A lone arginine stands between an aspartate and a glutamate on a helical face of our target, a nuclear transport factor 2 family protein from Piscirickettsiaceae. Nearby lies a hydrophobic patch of leucines and a phenylalanine. Against this site we place a nanobody of 113 residues. However plausible they look, all the structures and binding effects here are computed, and none is measured.

Here is the target: MANHQRALNDYVSLYETMNLGDLGHLERFFASNARFKDPFNDVQGLDKIQRVFENMFSDLDYPTFSVDEAYLNDDIAYLKWRFNAQLKGKQILIVGLSRVVFNDQGLVSEHIDYWDASEQFYMKLPIIGAVLRFVQRKVSAS

And here is the starting binder: EVQLVESGGGVVQPGGSLRLSCVASRIITRIKHAAWYRQTPGNQRDWLATILSNGQTAYADSVKGRFTVSRDNAKNTVYLQMNSLRPEDTALYYCRDTSNGYWGQGTLVTVSS

Here is the predicted structure of the unmutated complex.
């Protein structure tokens, strides 16, 4: 069995220090058939995971993760993080939680993000945001 | 079906230069993010360089300073300029469009005296 605490530490370090060049070496962190899911993506395979991060660097300015909490139980970790970036000069702040599963070799086999894309991303966009705010107002208790 | 087509490979002496090209076979398919890899027999493909749609680039340490990736969006083409070639650069070179997940068939580069 790989040391899952070391695997988690390395994964957190990758997130907090990620640059474009790291995307050429993702096999050091992910299993070749890993699943990666967030509100925008549900993909399987290292190639597609690389694409997710390449889109991040291409579409956003100064994308940065900060991992505030990390909890490990055997081969499953839970990470609470903040993501900061700019989109056309507008600040994007996303607070999220990830469930991360490590395989026997200490590679991530599954990474699933849980965060509110409607509130933290879509509502900040013109037109789409207005539609979402209208719907939210219709279903909200407040 | 969209395929990438690499060209520009060949035989060159040590210290020489080659320029590789990568284009999508269908004119309406645009390359968004691209990367170059190489493979020697019995080994996994090694990442060499990446260029994003916005022009950002990154290079593996083994080629930094010698290879330059570039793109011409009007021609839907990505290039790899390889300078100061060495015998250890002998490999099959692949282009990959990470937006579509396709690989090219590769172009052979042989560096020998």
């Amino acid at each position: 069995m790989a040391n899952h605490q070391r695997a988690l530490n390395d994964y957190v370090s990758l997130y907090e220090t990620m640059n474009l060049g790291d995307l050429g070496h993702l096999e050091r962190f992910f299993a070749s058939n890993a699943r990666f899911k967030d509100p925008f993506n549900d993909v399987q395979g290292l190639d597609k995971i690389q694409r997710v991060f390449e889109n991040m660097f291409s579409d956003l300015d100064y994308p940065t993760f900060s991992v505030d909490e990390a909890y490990l139980n055997d081969d499953i970790a839970y990470l609470k993080w903040r993501f900061n970036a700019q989109l056309k000069g507008k600040q994007i702040l996303i607070v999220g939680l990830s469930r991360v599963v490590f395989n026997d070799q200490g590679l991530v086999s599954e990474h699933i993000d849980y965060w509110d894309a409607s509130e933290q991303f879509y509502m900040k966009l013109p037109i789409i945001g207005a539609v979402l705010r209208f719907v939210q107002r219709k279903v909200s208790a407040s | 079906e969209v395929q990438l087509v690499e060209s520009g490979g060949g035989v060159v002496q040590p210290g020489g230069s080659l320029r590789l090209s990568c284009v999508a076979s269908r004119i309406i398919t645009r390359i968004k993010h691209a990367a170059w890899y190489r493979q020697t027999p019995g080994n996994q493909r090694d990442w060499l360089a990446t260029i994003l749609s916005n022009g950002q680039t990154a290079y593996a340490d083994s080629v930094k300073g010698r290879f330059t990736v570039s793109r011409d969006n009007a021609k839907n083409t990505v290039y790899l300029q390889m300078n100061s070639l060495r015998p250890e650069d002998t490999a099959l070179y692949y282009c990959r469009d990470t937006s579509n997940g396709y690989w090219g068939q590769g172009t052979l580069v042989t560096v020998s005296s």

We number each chain sequentially, without an antibody scheme. The binder's CDR1 loop uses Lys32 and His33 to hydrogen-bond to target Asn55. From CDR2, Leu52 rests against target Leu20, Glu54, Phe57 and Ser58, while framework Trp47 covers target Gly21, Gly24 and His25. CDR3 meets the target's charged trio, Asp47, Arg51 and Glu54. Each candidate is built from and compared with the best design so far, which we call the baseline.

## Candidate 1: Thr98→Asn

Modeling suggests that, with Thr98→Asn in CDR3, the binder keeps about the same affinity. The threonine lies against target Glu54 and hydrogen-bonds to it. Asparagine does both and adds a backbone hydrogen bond to target Arg51, but that extra bond brings no clear advantage. We keep Thr98.

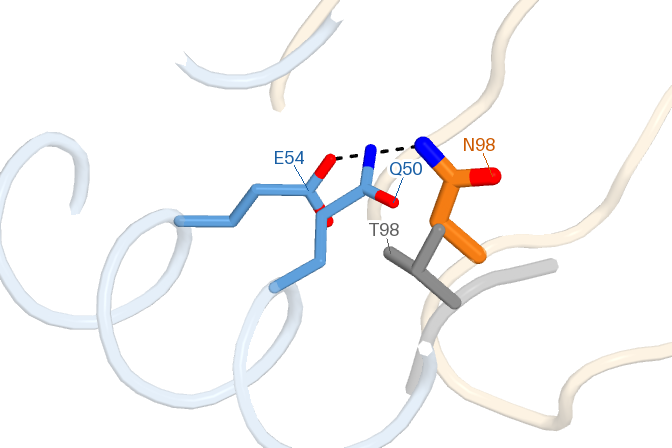
Thr98→Asn is shown with the old side chain in gray, the new one in orange, and target Gln50 and Glu54 in blue. Dashes in these pictures mark polar contacts in a single prediction; the text counts only contacts that most of the models share.

## Candidate 2: His33→Glu

Now we look at His33→Glu in CDR1, and the predicted call is much weaker binding. Histidine leans on target Glu54 while bonding to Asn55. With glutamate, the binder cannot be placed reliably, so we have no new contacts to read. A negative charge beside target Glu54 is a plausible culprit. His33 stays.

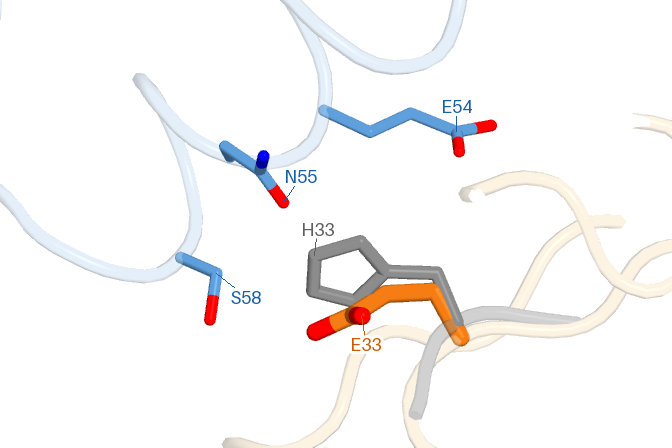
His33→Glu is laid onto the earlier design's pose, beside target Glu54, Asn55 and Ser58.

## Candidate 3: Thr98→Ser

When we assess Thr98→Ser, the variant is predicted to bind more strongly than the baseline. Serine keeps the hydrogen bond to target Glu54, but its packing shifts from that glutamate to target Arg51. Shedding threonine's methyl group may let CDR3 settle more comfortably between them while retaining a hydroxyl. Ser98 joins the baseline.

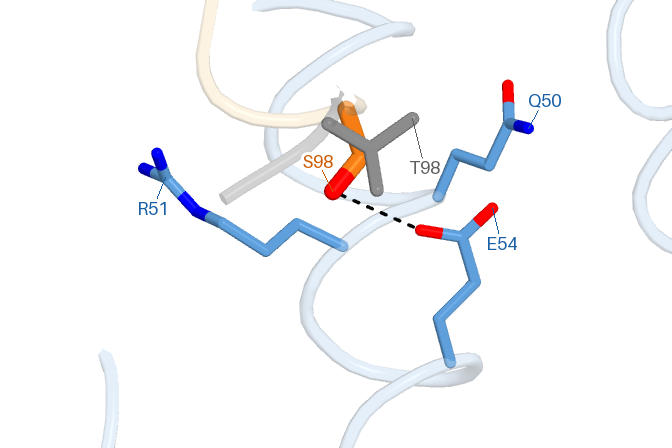
Thr98→Ser appears with target Gln50, Arg51 and Glu54.

## Candidate 4: Swaps across all three loops

Here's what Lys32→Asp, His33→Tyr, Ala58→Gly and Ser99→Asp do together: they sharply lower predicted affinity. In the baseline, the two CDR1 residues bond to target Asn55, Ala58 in CDR2 touches target Leu20, and Ser99 in CDR3 grazes target Arg51. The variant has no dependable bound arrangement. Disturbing both partners of Asn55 could be costly, but we cannot single out any swap, and none is kept.

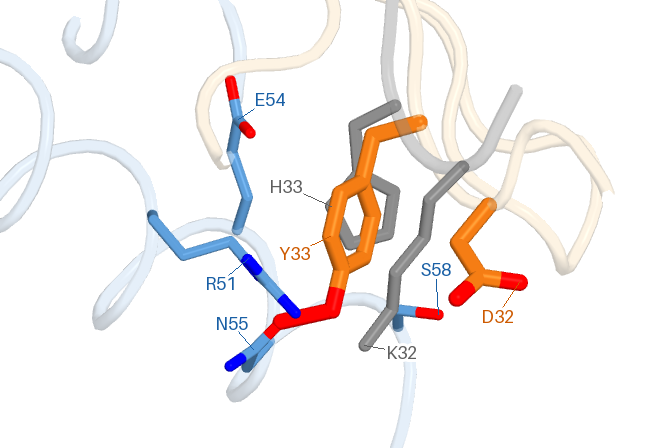
His33→Tyr and Lys32→Asp are drawn with target Arg51, Glu54, Asn55 and Ser58.

## Candidate 5: Ser99→Arg

A quick pass on Ser99→Arg: it seems to hurt predicted binding badly. Where serine only brushes target Arg51, the new arginine presses against it, and binder Ser98 loses its hydrogen bond to target Glu54. The closer contact puts two positive charges together, which probably costs more than the packing earns. We stay with Ser99.

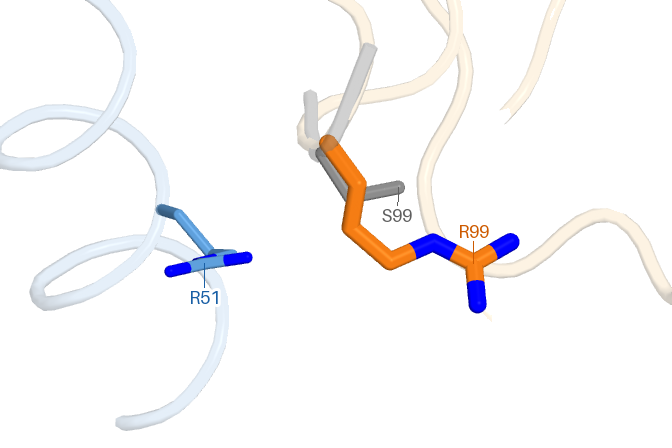
Ser99→Arg is shown next to target Arg51.

## Candidate 6: Thr29→Phe

Carrying Thr29→Phe in CDR1, the binder is predicted to improve on the baseline. Neither the small polar threonine nor the large aromatic ring makes a lasting contact with the target, so the contacts don't explain this gain. We carry Phe29 forward.

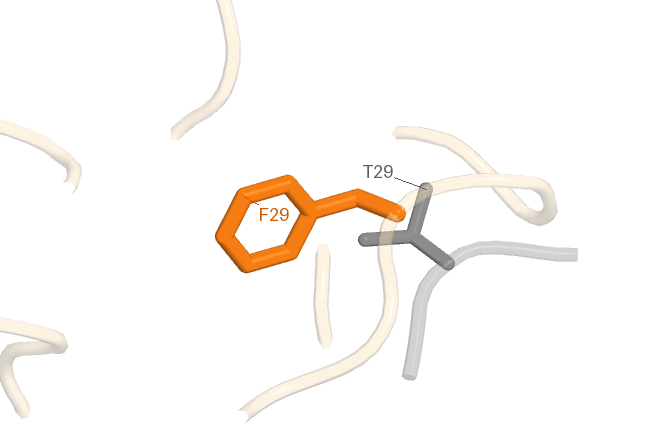
Thr29→Phe is shown with no target residue near enough to draw.

## Candidate 7: Arg96→Glu

Modeling suggests that, upon Arg96→Glu in CDR3, the binder loses a great deal of affinity. Arginine forms a salt bridge with target Asp47, whereas glutamate finds no stable partner and is presumably repelled by that acid. Elsewhere, binder Ser53 and Ser99 gain hydrogen bonds while Asn54 and Ser98 lose packing, an exchange that apparently cannot replace the charge pair. Arg96 remains.

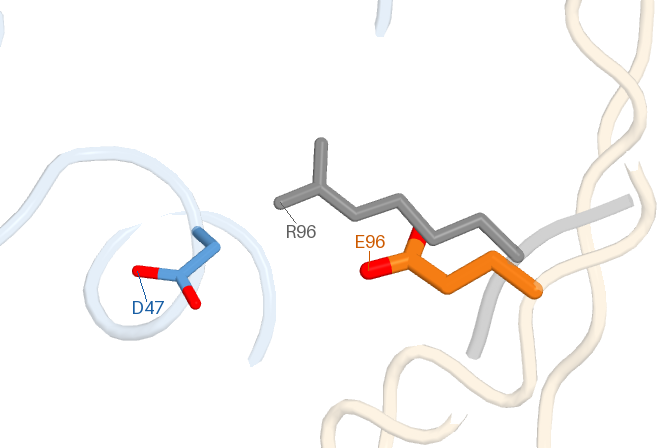
Arg96→Glu appears alongside target Asp47.

## Candidate 8: Thr57→Arg

We turn to Thr57→Arg in CDR2, where the predicted call is little change in binding. Both side chains only skim target Leu20. This position seems peripheral enough to accept a long, charged residue without profiting from it. The baseline is unchanged.

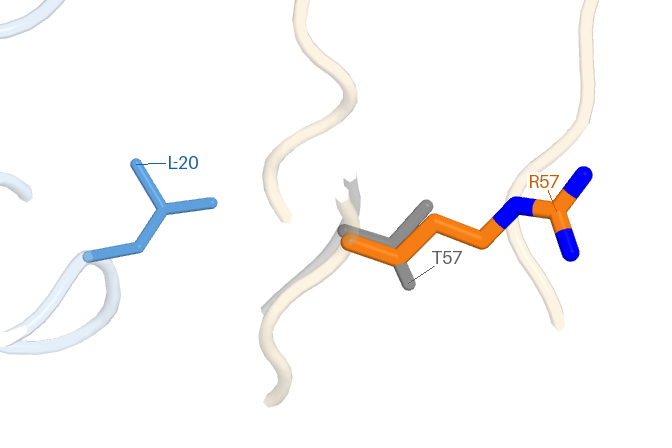
Thr57→Arg is drawn with target Leu20.

## Candidate 9: His33→Arg

Assessed for binding, the His33→Arg variant is predicted to be far weaker than the baseline. No trustworthy pose emerges to show what replaces histidine's contacts with target Glu54 and Asn55. You might expect a positive charge to suit that glutamate, yet both charges have now fared badly here. That suggests histidine's compact shape and hydrogen-bond geometry are what fit, and we keep it.

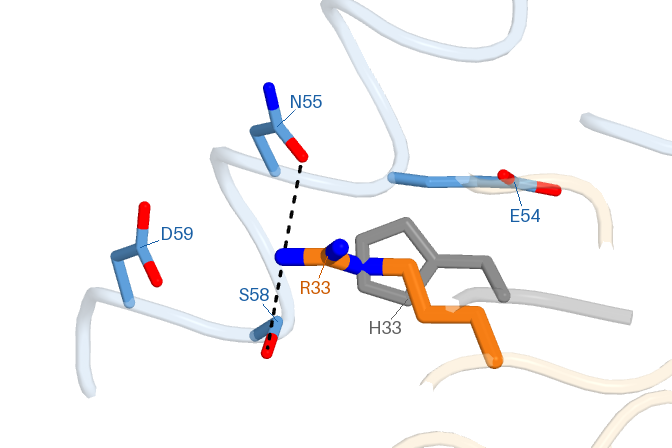
His33→Arg is shown among target Glu54, Asn55, Ser58 and Asp59.

## Candidate 10: Swaps in CDR2 and CDR3

Here's what Thr50→Leu, Thr57→Ile, Ser99→Glu and Asn100→Ala do to this binder: they raise its predicted affinity. In CDR2, Thr50 hardly reaches target Leu20 and Glu54, but leucine nestles against target Leu20 and Leu23, matching one hydrophobic surface to another. Binder Ile57 still only grazes Leu20, and position 100 has no steady contact before or after.

In CDR3, Glu99 keeps serine's packing against target Arg51 and adds a salt bridge. Other binder residues gather around that arginine too: Asp97 gains a salt bridge, His33 gains packing, and Ser98 trades packing for a hydrogen bond. Either region could account for the gain, since the swaps arrive together. All four enter the baseline.

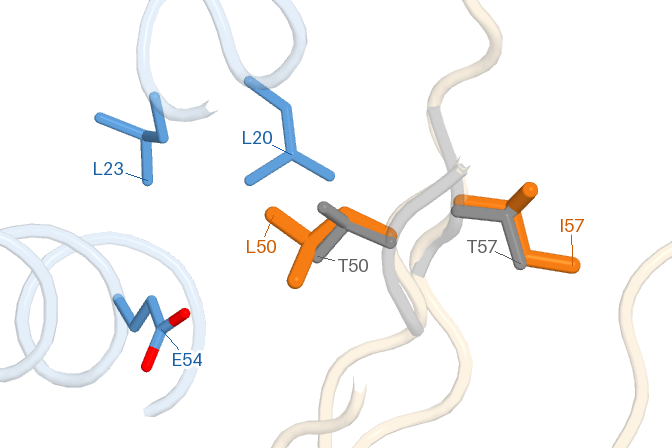
Thr50→Leu and Thr57→Ile appear with target Leu20, Leu23 and Glu54.

## Candidate 11: Asp97→Asn

A quick look at Asp97→Asn in CDR3: it seems to weaken modeled binding. Asparagine is about the size of aspartate but neutral, and the salt bridge to target Arg51 gives way to no steady contact. Binder His33 also loses its packing on that arginine, Glu99 its salt bridge and Ser98 its hydrogen bond. New packing by binder Leu50 and Ser98 apparently doesn't compensate. We infer that the charge helps organize the whole cluster, and Asp97 stays.

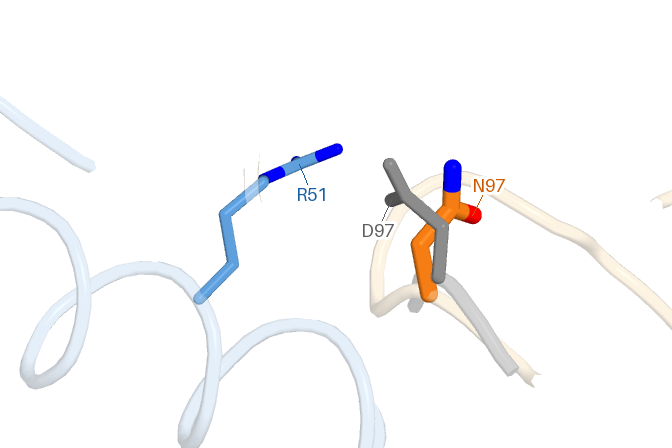
Asp97→Asn is shown beside target Arg51.

## Candidate 12: Leu50→Ala

Carrying Leu50→Ala, the binder is expected to bind less well than the baseline. Leucine reaches target Leu20 and Leu23, while alanine's short side chain holds no contact. This swap isolates position 50 and supports the idea that covering the hydrophobic patch contributes in its own right. We retain Leu50.

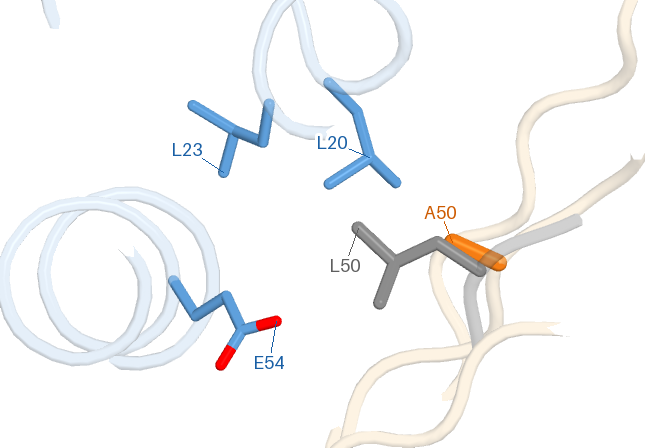
Leu50→Ala is drawn with target Leu20, Leu23 and Glu54.

## Candidate 13: Swaps at 33, 50, 98 and 100

Modeling suggests that, with His33→Asn, Leu50→Thr, Ser98→Arg and Ala100→Asp, the binder loses affinity. Asn33 bonds to target Asn55 and Ser58 but lacks histidine's packing, and Thr50 keeps target Leu20 while letting go of Leu23. Arg98 gives up serine's bond to target Arg51 and forms salt bridges with target Asp47 and Glu54. Asp100 comes just within reach of Arg51.

Although new hydrogen bonds appear elsewhere, binder Asp97 loses its salt bridge and Lys32 its bond to target Asn55. The attractive new contacts seem not to repay those displaced, though no single swap can be blamed. The baseline stands.

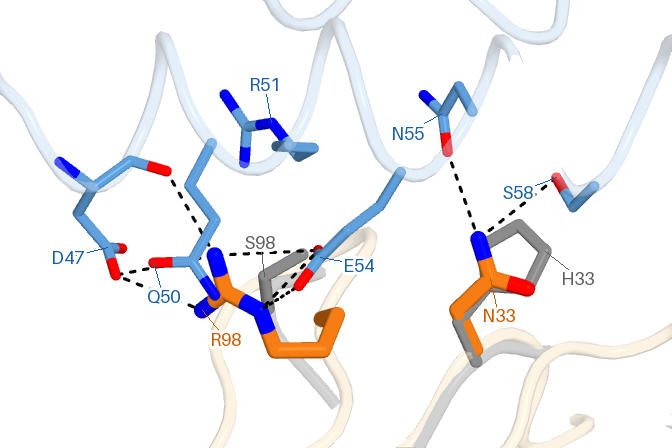
Ser98→Arg and His33→Asn are shown with the old binder laid onto the new pose, among target Asp47, Gln50, Arg51, Glu54, Asn55 and Ser58.

## Candidate 14: Three phenylalanines and a glycine

Next we look at His33→Phe, Leu52→Phe, Asp97→Phe and Ser98→Gly, and the predicted call is a large loss of binding. In the baseline, His33, Asp97 and Ser98 all engage target Arg51, while Leu52 sits against target Leu20 and Phe57. The variant yields no convincing complex. Bulky rings may crowd the interface while removing its polar partners, but we cannot separate those effects. We keep none of these swaps.

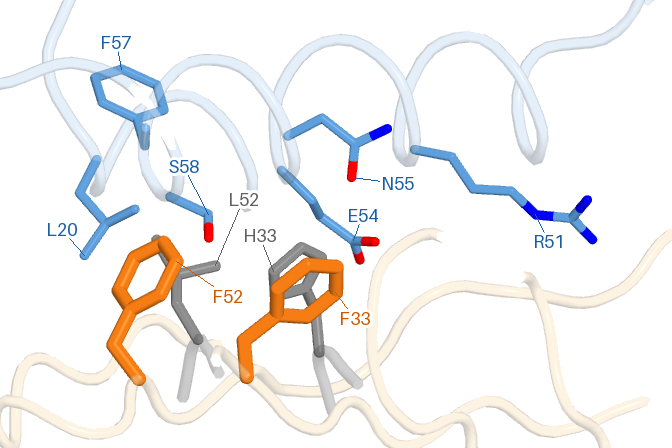
Leu52→Phe and His33→Phe appear with target Leu20, Arg51, Glu54, Asn55, Phe57 and Ser58.

## Candidate 15: Ser98→Thr

When we assess Ser98→Thr, the variant is computed to bind far less strongly than the baseline. Serine now rests on target Asp47 and bonds to Arg51, whereas threonine returns to target Glu54. Binder Asp97 and His33 lose their hold on Arg51, and Leu50 shifts from target Leu23 to Glu54, although binder Glu99 gains hydrogen bonds. One added methyl group appears to unsettle contacts in all three loops. Ser98 stays.

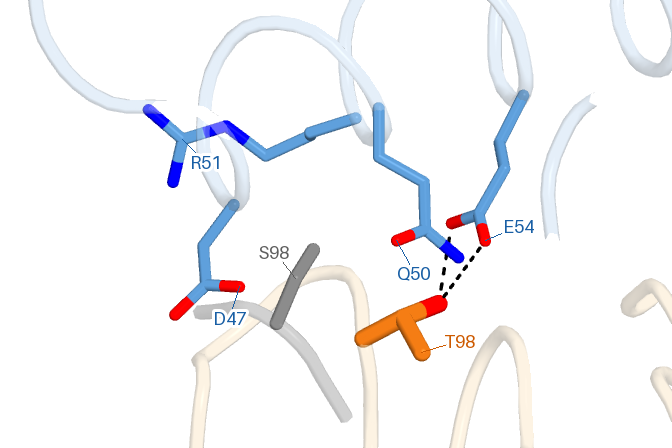
Ser98→Thr is drawn with target Asp47, Gln50, Arg51 and Glu54.

## Candidate 16: Ile57→Val

A quick pass on Ile57→Val: it seems about neutral for predicted binding. Valine is one carbon smaller and, like isoleucine, only brushes target Leu20. That fits the earlier tolerance of arginine at this CDR2 position. We leave Ile57 in place.

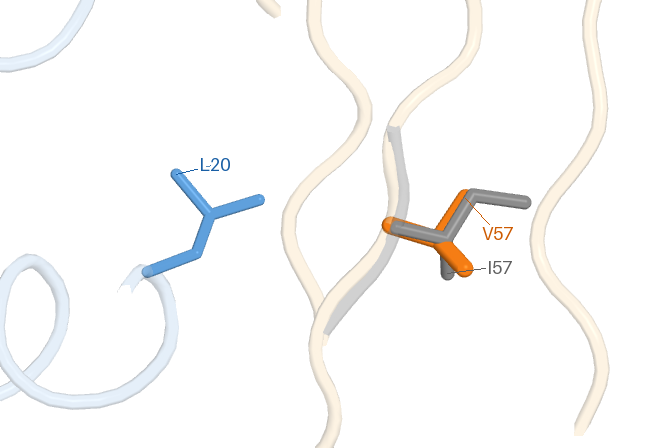
Ile57→Val is shown near target Leu20.

## What this target wants

The best design is candidate 10, which differs from the start by Thr29→Phe, Thr50→Leu, Thr57→Ile, Thr98→Ser, Ser99→Glu and Asn100→Ala. It is predicted to bind far better than the starting binder, with a confidently modeled interface.

Here is its sequence: EVQLVESGGGVVQPGGSLRLSCVASRIIFRIKHAAWYRQTPGNQRDWLALILSNGQIAYADSVKGRFTVSRDNAKNTVYLQMNSLRPEDTALYYCRDSEAGYWGQGTLVTVSS

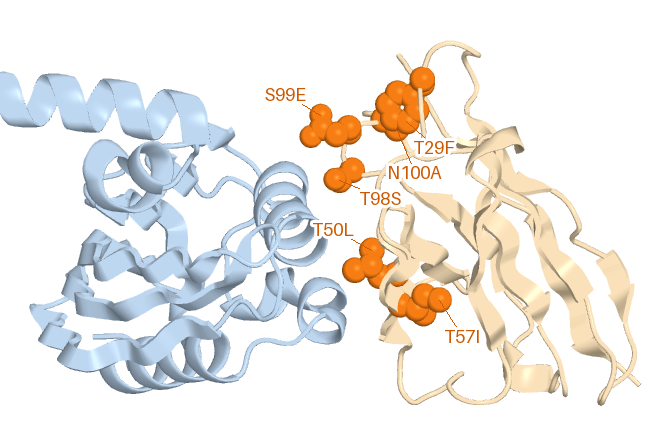
The whole final complex has the target in pale blue and the binder in pale orange, with side chains that differ from the start as orange spheres.

The predictions favor a CDR3 that complements the target's charges: acidic Asp97 and Glu99 around target Arg51, a small serine between them, and Arg96 opposite target Asp47. In CDR1, they favor histidine at 33, packing against target Arg51 and Glu54 and sharing target Asn55 with binder Lys32. Phe29 is also favored, for reasons the contacts leave open.

On the hydrophobic side, they favor a leucine at binder position 50, long enough to reach target Leu20 and Leu23. Binder Trp47, Leu52 and Ala58 extend the packing, and Asn54 and Gln56 bond to the target's backbone, though none of these is tested alone. Binder position 57 looks permissive.

The predictions argue against placing like charges opposite target Asp47 or Arg51, neutralizing binder Asp97, replacing His33, shortening Leu50 or restoring threonine at 98. Whenever a swap offers a new contact, check what happens to the contacts already surrounding the target's arginine.